# Nanobody substitutions at the surface of guanylate kinase

The target is a eukaryotic guanylate kinase: MPVISKYDTKDYPPLILCGPSGVGKSSLIKRMMEDFPNSFGFSVSHTTRAPRGQEVNGVEYYFVTREEMEKDIAEGKFIEHAIVHNNIYGTSFESVMKVVENKKICILDIDVQGVQQVMKSGMKAEYVLIKPPSFEELERRLRGRGTDSEESIQVRLRNCKYELEMGEKLNIPHVIVNDNFDKAYEELRRIILPIIQHQNV

The starting binder is a nanobody: QVQLVESGGGLVQAGGTLKLSCAASGSTSDLNKYAWYRQAPGKQRELVASIIYGVDINYADSVKGRFTISKDNAENTLYLRMNSLKPEDTAVYYCKAVYGYSYTQEEYWGQGTQVTVSS

Backbone model:
């Protein structure tokens, strides 16, 4: 029995955003949340790593044992998960549903590998890829910041190229090219506004 | 390579107001989560307030209604306005910023600024 069938986001589908570093995704999200200050929220992820310093369970992460998390993954309780430096991180359906229960759209700002997992899960969600107008323009922006070594810039460019190629491969339904910020934001608004307006009916 | 520098701490009488600043420099374009923490002598460091993408704000119960977190993106500076200060607010206040997204996040911390509230 698919676990997804008992998690209904109803009128609050998560908003799944991906795009390379430096594309302006954070600015678009900020503008969206300013215009709709009570419509969006973020979920608390799970991790098997130990809390750092004064991290509080349920605030930064739900800190769980590896055995607990592997069991919950096998039971299909996670929308997506990843292994990073021998620790598991993940987004649970329950954490997203807590945001939905507060009548908010959960924002998931995740990389393309996480997007792939969410798409395979069958969860009703809105998927948006944010792209630069060209790779050359992204490079110009990264070089124009002035403080990074050529080696660092090349690593960033390789990572950005990977993100863009994978994003295209996934056939993400909504693609926004961030050339003009106001136009890009209008495209994002066009995606989310019907969802928010439906909630009021 | 992110540096965070706090300022604005000091000595203030109970009921007073302070505004803390945290200037971020370096590779800051992907910093999307900011927070203020505090640590009183002999106690554990605790979350005071957080702001995600400049708009999703959370406060510890002990400071709700008295403290306000905000972010100035043009100056790349995080603020904490502290009103109606109490002696129990005495602590070193730390700025935290998180770089990246998903599970490749890196945390950066400032050196802290002392706030002392006299009775």
């Amino acid at each position: 029995m698919p676990v997804i069938s008992k998690y209904d986001t109803k009128d609050y589908p998560p908003l799944i955003l991906c795009g390379p570093s430096g594309v302006g995704k954070s600015s678009l999200i900020k503008r969206m949340m300013e215009d709709f200050p009570n419509s969006f929220g973020f979920s608390v992820s799970h991790t098997t790593r130990a809390p750092r310093g004064q991290e509080v369970n349920g605030v930064e992460y739900y800190f769980v044992t590896r055995e607990e998390m592997e069991k919950d993954i096998a039971e299909g309780k996670f929308i997506e998960h990843a292994i990073v430096h021998n620790n598991i991180y993940g987004t649970s359906f329950e954490s997203v549903m807590k945001v939905v229960e507060n009548k908010k759209i959960c924002i998931l700002d995740i990389d393309v590998q996480g997007v792939q997992q969410v798409m395979k899960s069958g969860m009703k969600a809105e998927y948006v890829l944010i792209k630069p107008p060209s790779f050359e323009e992204l490079e110009r922006r990264l070089r124009g910041r002035g403080t990074d070594s050529e080696e660092s810039i090349q690593v960033r460019l390789r990572n950005c190229k990977y993100e863009l190629e994978m994003g295209e491969k996934l056939n993400i339904p909504h693609v926004i090219v961030n050339d003009n910020f106001d136009k890009a934001y209008e495209e994002l608004r066009r995606i989310i506004l019907p969802i928010i307006q439906h909630q009021n009916v | 390579q992110v540096q965070l520098v706090e300022s604005g701490g000091g000595l203030v009488q109970a009921g007073g107001t302070l505004k803390l600043s945290c200037a971020a420099s370096g590779s800051t374009s992907d910093l999307n989560k900011y927070a203020w923490y505090r640590q009183a002598p002999g106690k554990q460091r605790e979350l005071v307030a957080s702001i995600i993408y400049g708009v999703d704000i959370n406060y510890a119960d002990s400071v709700k209604g008295r403290f306000t977190i905000s972010k100035d993106n043009a100056e790349n500076t995080l603020y904490l306005r502290m009103n109606s200060l109490k002696p129990e607010d005495t602590a070193v206040y730390y700025c935290k910023a998180v770089y990246g997204y998903s599970y490749t996040q890196e945390e950066y911390w400032g050196q802290g600024t002392q706030v002392t509230v006299s009775s």

The site spans the target's glycine-rich loop around Ser21, the helix carrying Ile29 and Met33, nearby Phe42, and charged residues including Glu80, Asp109 and Arg145. All structures and effects on binding here are computed, not measured.

Numbering is sequential along each chain and follows no antibody scheme. Residues belong to the binder unless assigned to the target, and CDR1, CDR2 and CDR3 are its binding loops.

## Arginine in place of Ser29, leucine in place of Val55

Q: Do these CDR1 and CDR2 substitutions leave the target bound more firmly?

A: No, less firmly, by prediction. Neither this variant nor the start can be placed reliably on the target, so contacts offer no explanation. The start remains the running best.

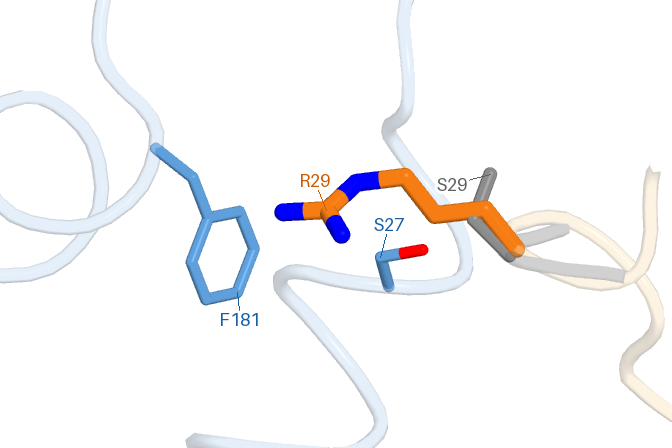
Arginine (orange) in place of Ser29 (gray), with target Ser27 and Phe181 (blue) and the old binder laid onto the new pose. Throughout, dashed lines are the polar contacts of just the one model drawn; some don't hold up in repeat predictions, and the text doesn't count them.

## Isoleucine in place of Tyr99, phenylalanine in place of Tyr101

Q: Is it true, as my colleague thinks, that this variant binds more poorly?

A: No, predicted binding is comparable. Both CDR3 positions lose a hydroxyl, and position 99 also loses its ring. The pose stays uncertain, and the start is kept.

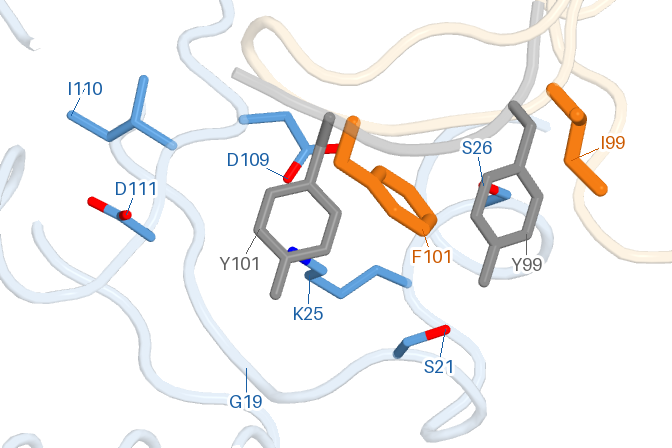
Isoleucine in place of Tyr99 and phenylalanine in place of Tyr101, with target Ser21, Lys25 and Asp109.

## Isoleucine in place of Tyr53, serine in place of Asp56

Q: Should this pair be avoided?

A: Yes, computed binding drops. CDR2 gives up an aromatic ring and a negative charge, but without a dependable pose the cause is unclear. Neither substitution is kept.

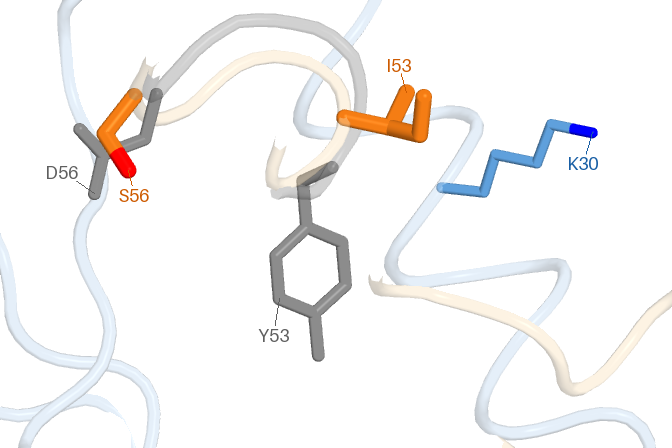
Isoleucine in place of Tyr53 and serine in place of Asp56, with target Lys30 and the old binder laid onto the new pose.

## Glutamate in place of Ser29, leucine in place of Ile52

Q: After these substitutions, how well does the nanobody bind?

A: It is predicted to bind far better than before. A well-defined pose emerges, in which Glu29 in CDR1 forms a salt bridge with target Arg145 and Leu52 in CDR2 rests against target Phe42.

Glutamate adds reach and negative charge, while leucine branches farther from the backbone than isoleucine and may fit the ring better. Either could drive the gain, and both enter the running best.

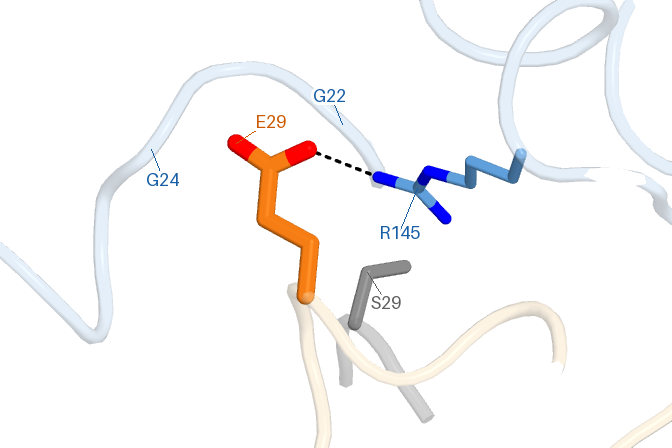
Glutamate in place of Ser29, with target Gly22, Gly24 and Arg145.

## Leucine in place of Tyr101, glutamate in place of Gln105

Q: Would this CDR3 variant be preferred over the running best?

A: No, neither is expected to bind better. Tyr101 lies against target Phe42 and hydrogen-bonds to the backbone of target Ser43. Leucine cannot make that bond, but touches target Phe42 and Asp109.

Position 105 exchanges a hydrogen bond to target Tyr61 for bonds to target Arg52 and Tyr89. Gains and losses seem to cancel, and the running best stands.

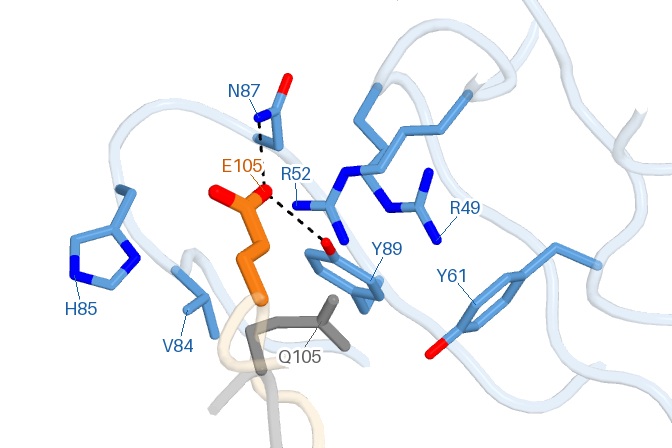
Glutamate in place of Gln105, with target Arg49, Arg52, Tyr61 and Tyr89.

## Glycine in place of Tyr53, isoleucine in place of Val55

Q: Does this CDR2 pair reduce binding?

A: Yes, it sharply reduces predicted binding and is discarded. In the running best, Tyr53 nestles among target Ser26, Ile29 and Phe42 and hydrogen-bonds to target Asp109, while Val55 meets target Met33 and Glu34.

The variant has no reliable pose. Removing the whole tyrosine side chain seems a likelier cause than modestly enlarging the valine, though the two are not separated.

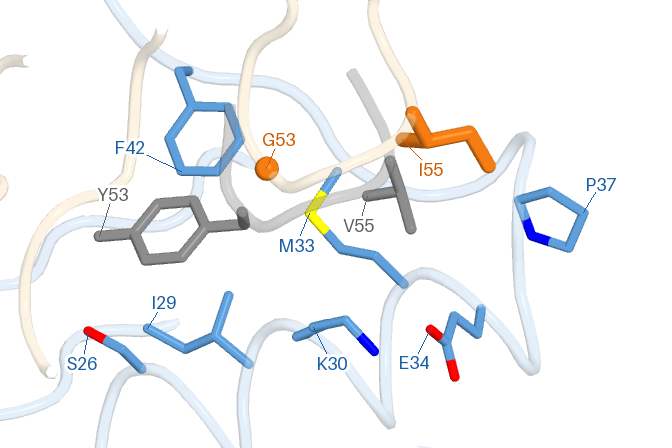
Glycine in place of Tyr53 and isoleucine in place of Val55, with target Ile29, Met33 and Phe42.

## Glycine in place of Tyr53, tyrosine in place of Gly54, serine in place of Val55

Q: Is the target held more firmly with this CDR2?

A: No, far less firmly in the prediction, so the running best stays. Gly54 only grazes target Lys30 beforehand, and afterwards the pose is uncertain. A tyrosine one position along apparently cannot make up for the lost packing of Tyr53 and Val55.

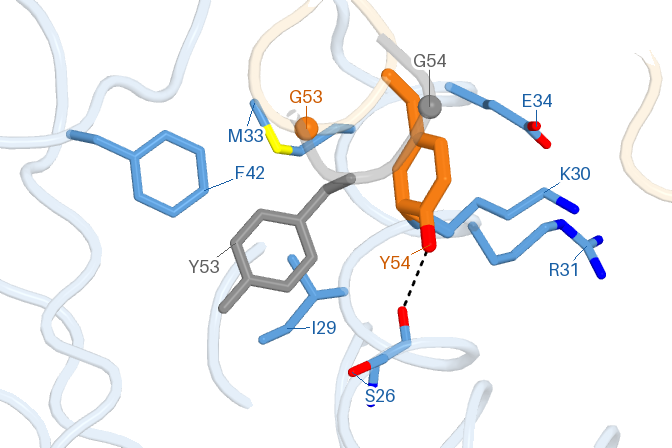
Glycine in place of Tyr53 and tyrosine in place of Gly54, with target Ile29, Lys30 and Phe42.

## Asparagine in place of Leu52, histidine in place of Asp56

Q: My colleague expects poorer binding from this CDR2 variant. Do you agree?

A: Yes, modelled binding is weaker. Histidine keeps the aspartate's contact with target Phe42, but asparagine loses the leucine's, suggesting that a polar amide suits this ring poorly. Asp30 also loses its hydrogen bond to target Ser21. The variant is set aside.

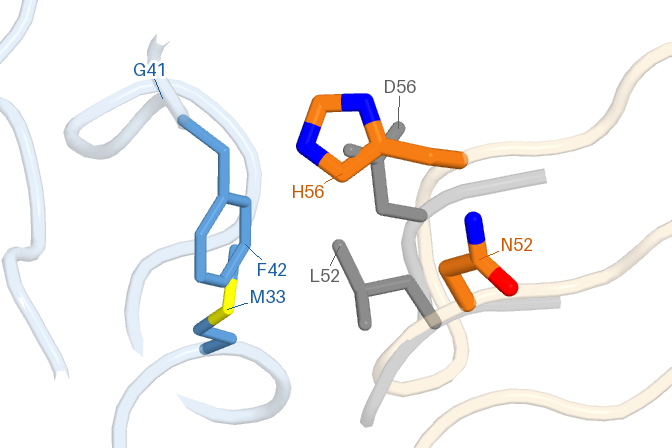
Asparagine in place of Leu52 and histidine in place of Asp56, with target Met33, Gly41 and Phe42.

## Leucine in place of Asp30, isoleucine in place of Leu52

Q: Should these substitutions be avoided?

A: Yes, predicted binding drops steeply, and neither is kept. Asp30 in CDR1 hydrogen-bonds to target Ser21 and the backbone of target Gly22, and pairs with target Arg145 and Arg156. A leucine side chain can do none of this.

Position 52 also reverts to its starting residue, so either change could explain why the pose becomes unreliable.

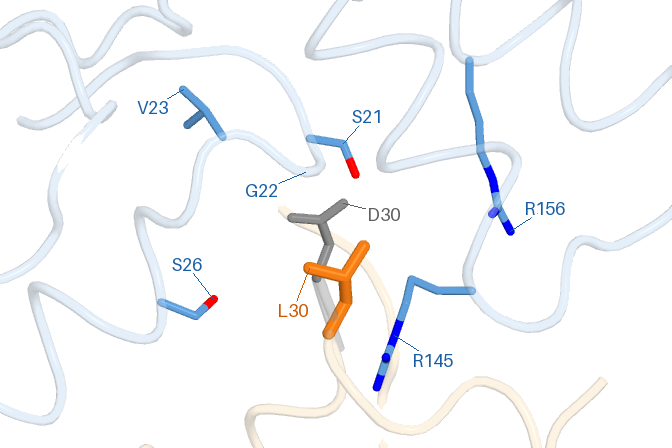
Leucine in place of Asp30, with target Ser21, Gly22, Arg145 and Arg156.

## Arginine in place of Gly100, leucine in place of Tyr101, arginine in place of Thr104

Q: How well does the nanobody bind with this CDR3?

A: It is expected to bind about as well as before. Gly100 and Thr104 have no stable partner. Arg104 finds none either, and Arg100 sits near the like charge of target Lys25. Leu101 gives up the tyrosine's contacts and only brushes target Tyr61.

These contacts do not explain why the prediction holds. The running best is unchanged.

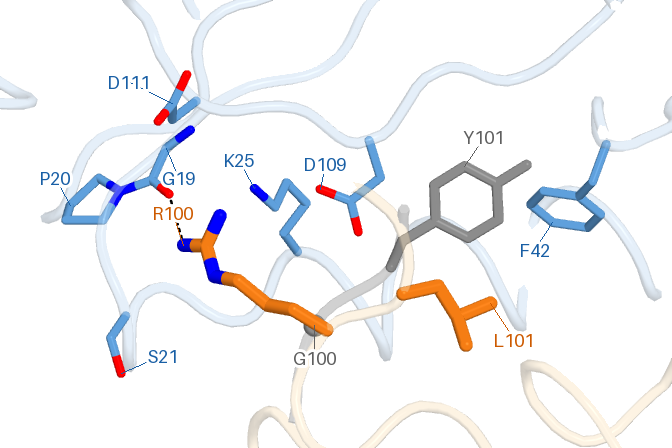
Arginine in place of Gly100 and leucine in place of Tyr101, with target Lys25, Phe42 and Asp109.

## Aspartate in place of Tyr53, methionine in place of Ser102

Q: Would this variant be preferred for engaging the target?

A: No, the running best is predicted to bind far better and is retained. The variant has no settled pose. Aspartate removes the CDR2 ring and may repel target Asp109. Methionine may crowd CDR3, where the backbone of Ser102 hydrogen-bonds to target Tyr61.

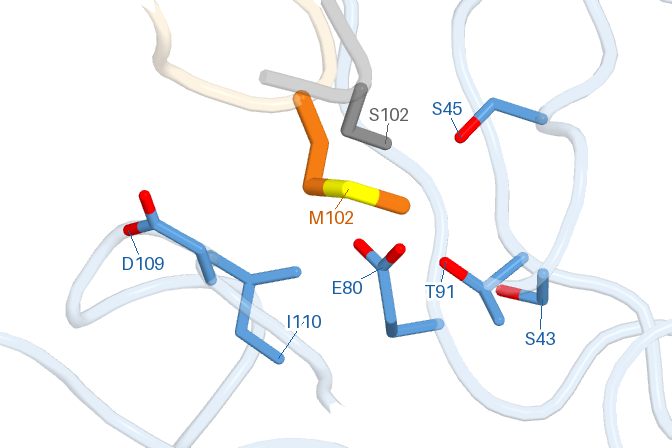
Methionine in place of Ser102, with target Ser45, Glu80, Thr91 and Asp109.

## Arginine in place of Gly100, arginine in place of Thr104, glutamate in place of Gln105

Q: Do these CDR3 substitutions reduce binding?

A: No, they increase computed binding and join the running best. Previously idle positions now engage, with Arg100 against target Tyr61 and Arg104 against target Val84. Glu105 trades the glutamine's hydrogen bond to target Tyr61 for a salt bridge with target Arg52.

Each substitution appears earlier in a neutral variant containing Leu101. The gain may therefore depend on combining them or on keeping Tyr101, which now hydrogen-bonds to target Glu163.

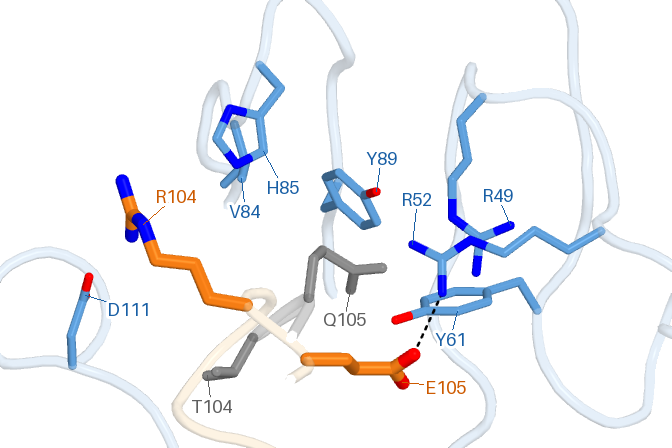
Arginine in place of Thr104 and glutamate in place of Gln105, with target Arg52, Tyr61 and Val84.

## Isoleucine in place of Asp56, tyrosine in place of Asn58

Q: Does this CDR2 pair leave the target bound more firmly?

A: Yes, more firmly as modelled, and both are carried forward. Neither old residue has a lasting contact at this stage. Ile56 settles against target Met33 and Phe42, and Tyr58 reaches target Val59. Covering more of this nonpolar surface plausibly accounts for the gain.

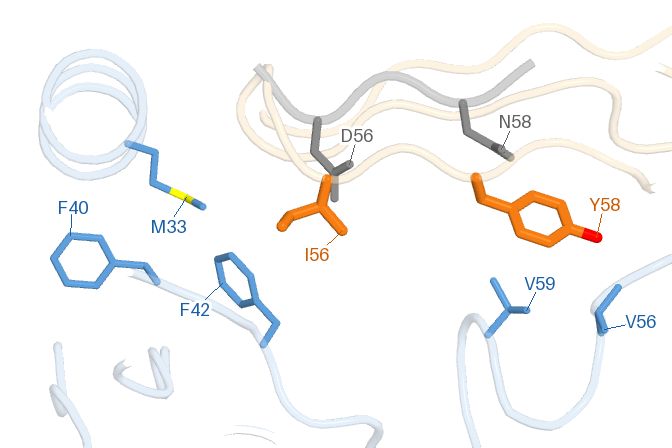
Isoleucine in place of Asp56 and tyrosine in place of Asn58, with target Met33, Phe42 and Val59.

## Isoleucine in place of Lys33, histidine in place of Tyr103

Q: Does this variant bind more poorly, as my colleague suspects?

A: No, it is predicted to bind more strongly and becomes the running best. In CDR3, the smaller His103 keeps the tyrosine's hydrogen bond to target Glu80 and its packing against target Tyr89 and Gly90, but loses target Ala82 and Thr91. In CDR1, Ile33 forfeits a salt bridge with target Glu60.

These losses do not explain the gain, though Asp30 renewing its hydrogen bond to target Ser21 may contribute.

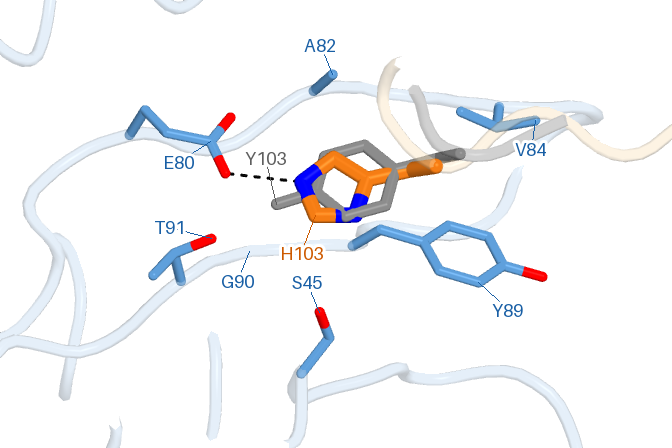
Histidine in place of Tyr103, with target Glu80, Tyr89, Gly90 and Thr91.

## Isoleucine in place of Ser27, threonine in place of Tyr99, isoleucine in place of Arg100

Q: Should this combination be avoided?

A: Yes, modelled binding falls greatly, and the variant is dropped. In CDR1, Ile27 loses the serine's hydrogen bond to the backbone of target Arg145 and only skims that region. In CDR3, Thr99 no longer reaches target Ser21, and Ile100 loses the salt bridge that Arg100 by now makes with target Glu60. Any of these losses could matter.

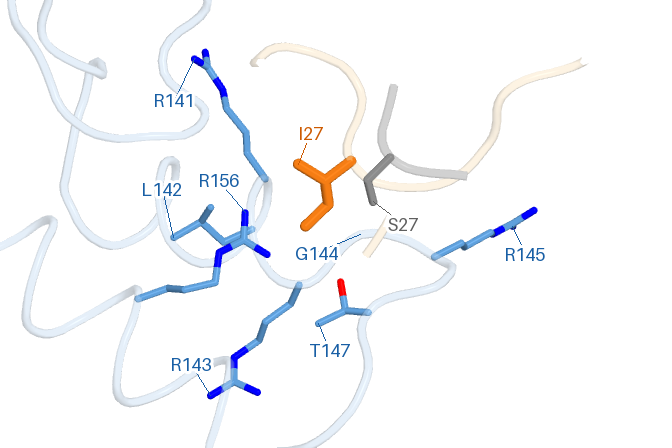
Isoleucine in place of Ser27, with target Arg141, Leu142, Arg145 and Thr147.

## Serine in place of Asp30, phenylalanine in place of Tyr53, arginine in place of Tyr99

Q: After a substitution in each loop, how well does the nanobody bind?

A: Less well than before, by prediction, so none is kept. Ser30 loses the aspartate's bonds to target Ser21, Gly22 and Arg145. Phe53 preserves the ring's packing but lacks the hydroxyl that bonds to target Asp109. Arg99 leaves target Ser21 and lies near target Arg145, which probably repels it. Their separate effects are unknown.

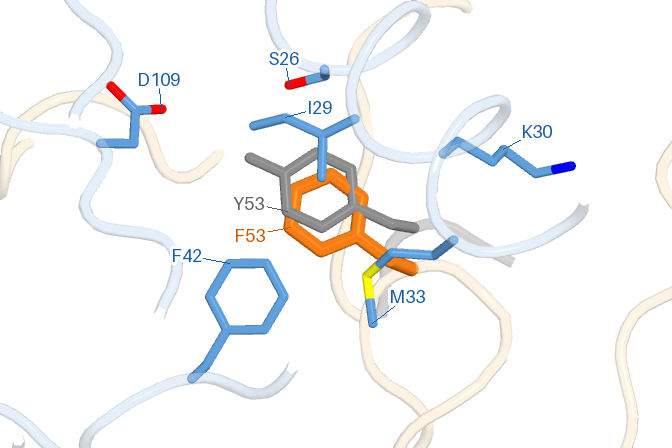
Phenylalanine in place of Tyr53, with target Ile29, Met33, Phe42 and Asp109.

## Asparagine in place of Leu52, glutamine in place of Tyr53

Q: Would this CDR2 variant be preferred over the running best?

A: No, the running best has far better computed binding and stays. Asn52 again loses target Phe42. Gln53 still touches target Ile29, Met33 and Phe42, but loses target Ser26 and the hydrogen bond to target Asp109. Polar amides appear to be poor cover for this hydrophobic patch.

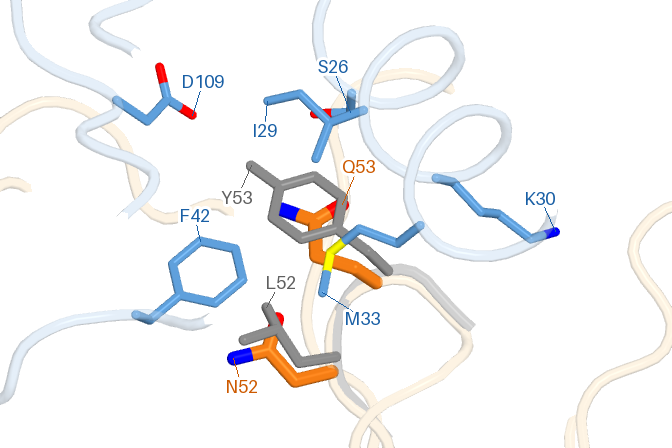
Asparagine in place of Leu52 and glutamine in place of Tyr53, with target Ile29, Met33, Phe42 and Asp109.

## The resulting design

The overall best is the variant that introduces Ile33 and His103. It also carries Glu29, Leu52, Ile56, Tyr58, Arg100, Arg104 and Glu105. It is predicted to bind far better than the start, with a confidently modelled interface.

Its sequence is: QVQLVESGGGLVQAGGTLKLSCAASGSTEDLNIYAWYRQAPGKQRELVASILYGVIIYYADSVKGRFTISKDNAENTLYLRMNSLKPEDTAVYYCKAVYRYSHREEEYWGQGTQVTVSS

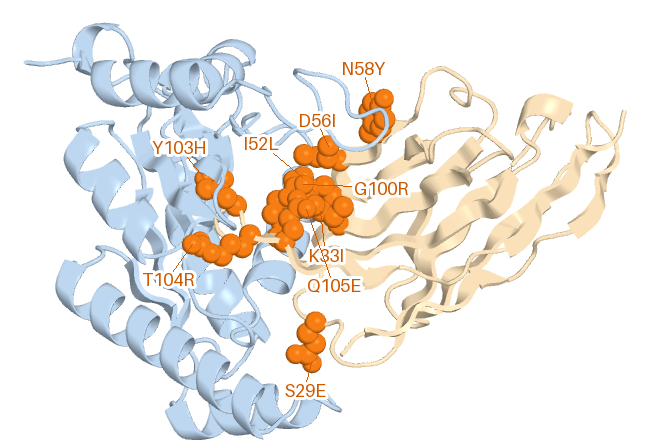
The whole final complex, with the target pale blue, the binder pale orange and side chains that differ from the start as orange spheres.

## What this target wants from a binder

In CDR2, the predictions favor hydrophobic cover for target Ile29, Met33 and Phe42, supplied by Leu52, Tyr53, Val55 and Ile56, with Tyr58 extending to target Val59. Tyr53 offers both a ring for packing and a hydroxyl for target Asp109.

In CDR1, they favor small polar or acidic side chains, Ser27 and Asp30, facing target Arg145 and the target's glycine-rich loop. Glu29 arrives with a large predicted gain, but its salt bridge does not persist in the final interface.

In CDR3, they favor complementary charges: Arg100 and Arg104 for target Glu60 and Asp111, and Glu106 and Glu107 for target Arg156 and Arg52. Tyr99 adds aromatic packing, while Tyr101, Ser102 and His103 hydrogen-bond to target Glu163, Asp111 and Glu80, respectively.

The predictions disfavor variants that replace Tyr53, put asparagine at 52, remove the charge of Asp30 or bring a positive charge near target Arg145. Because every variant combines substitutions, these preferences for single positions remain inferences.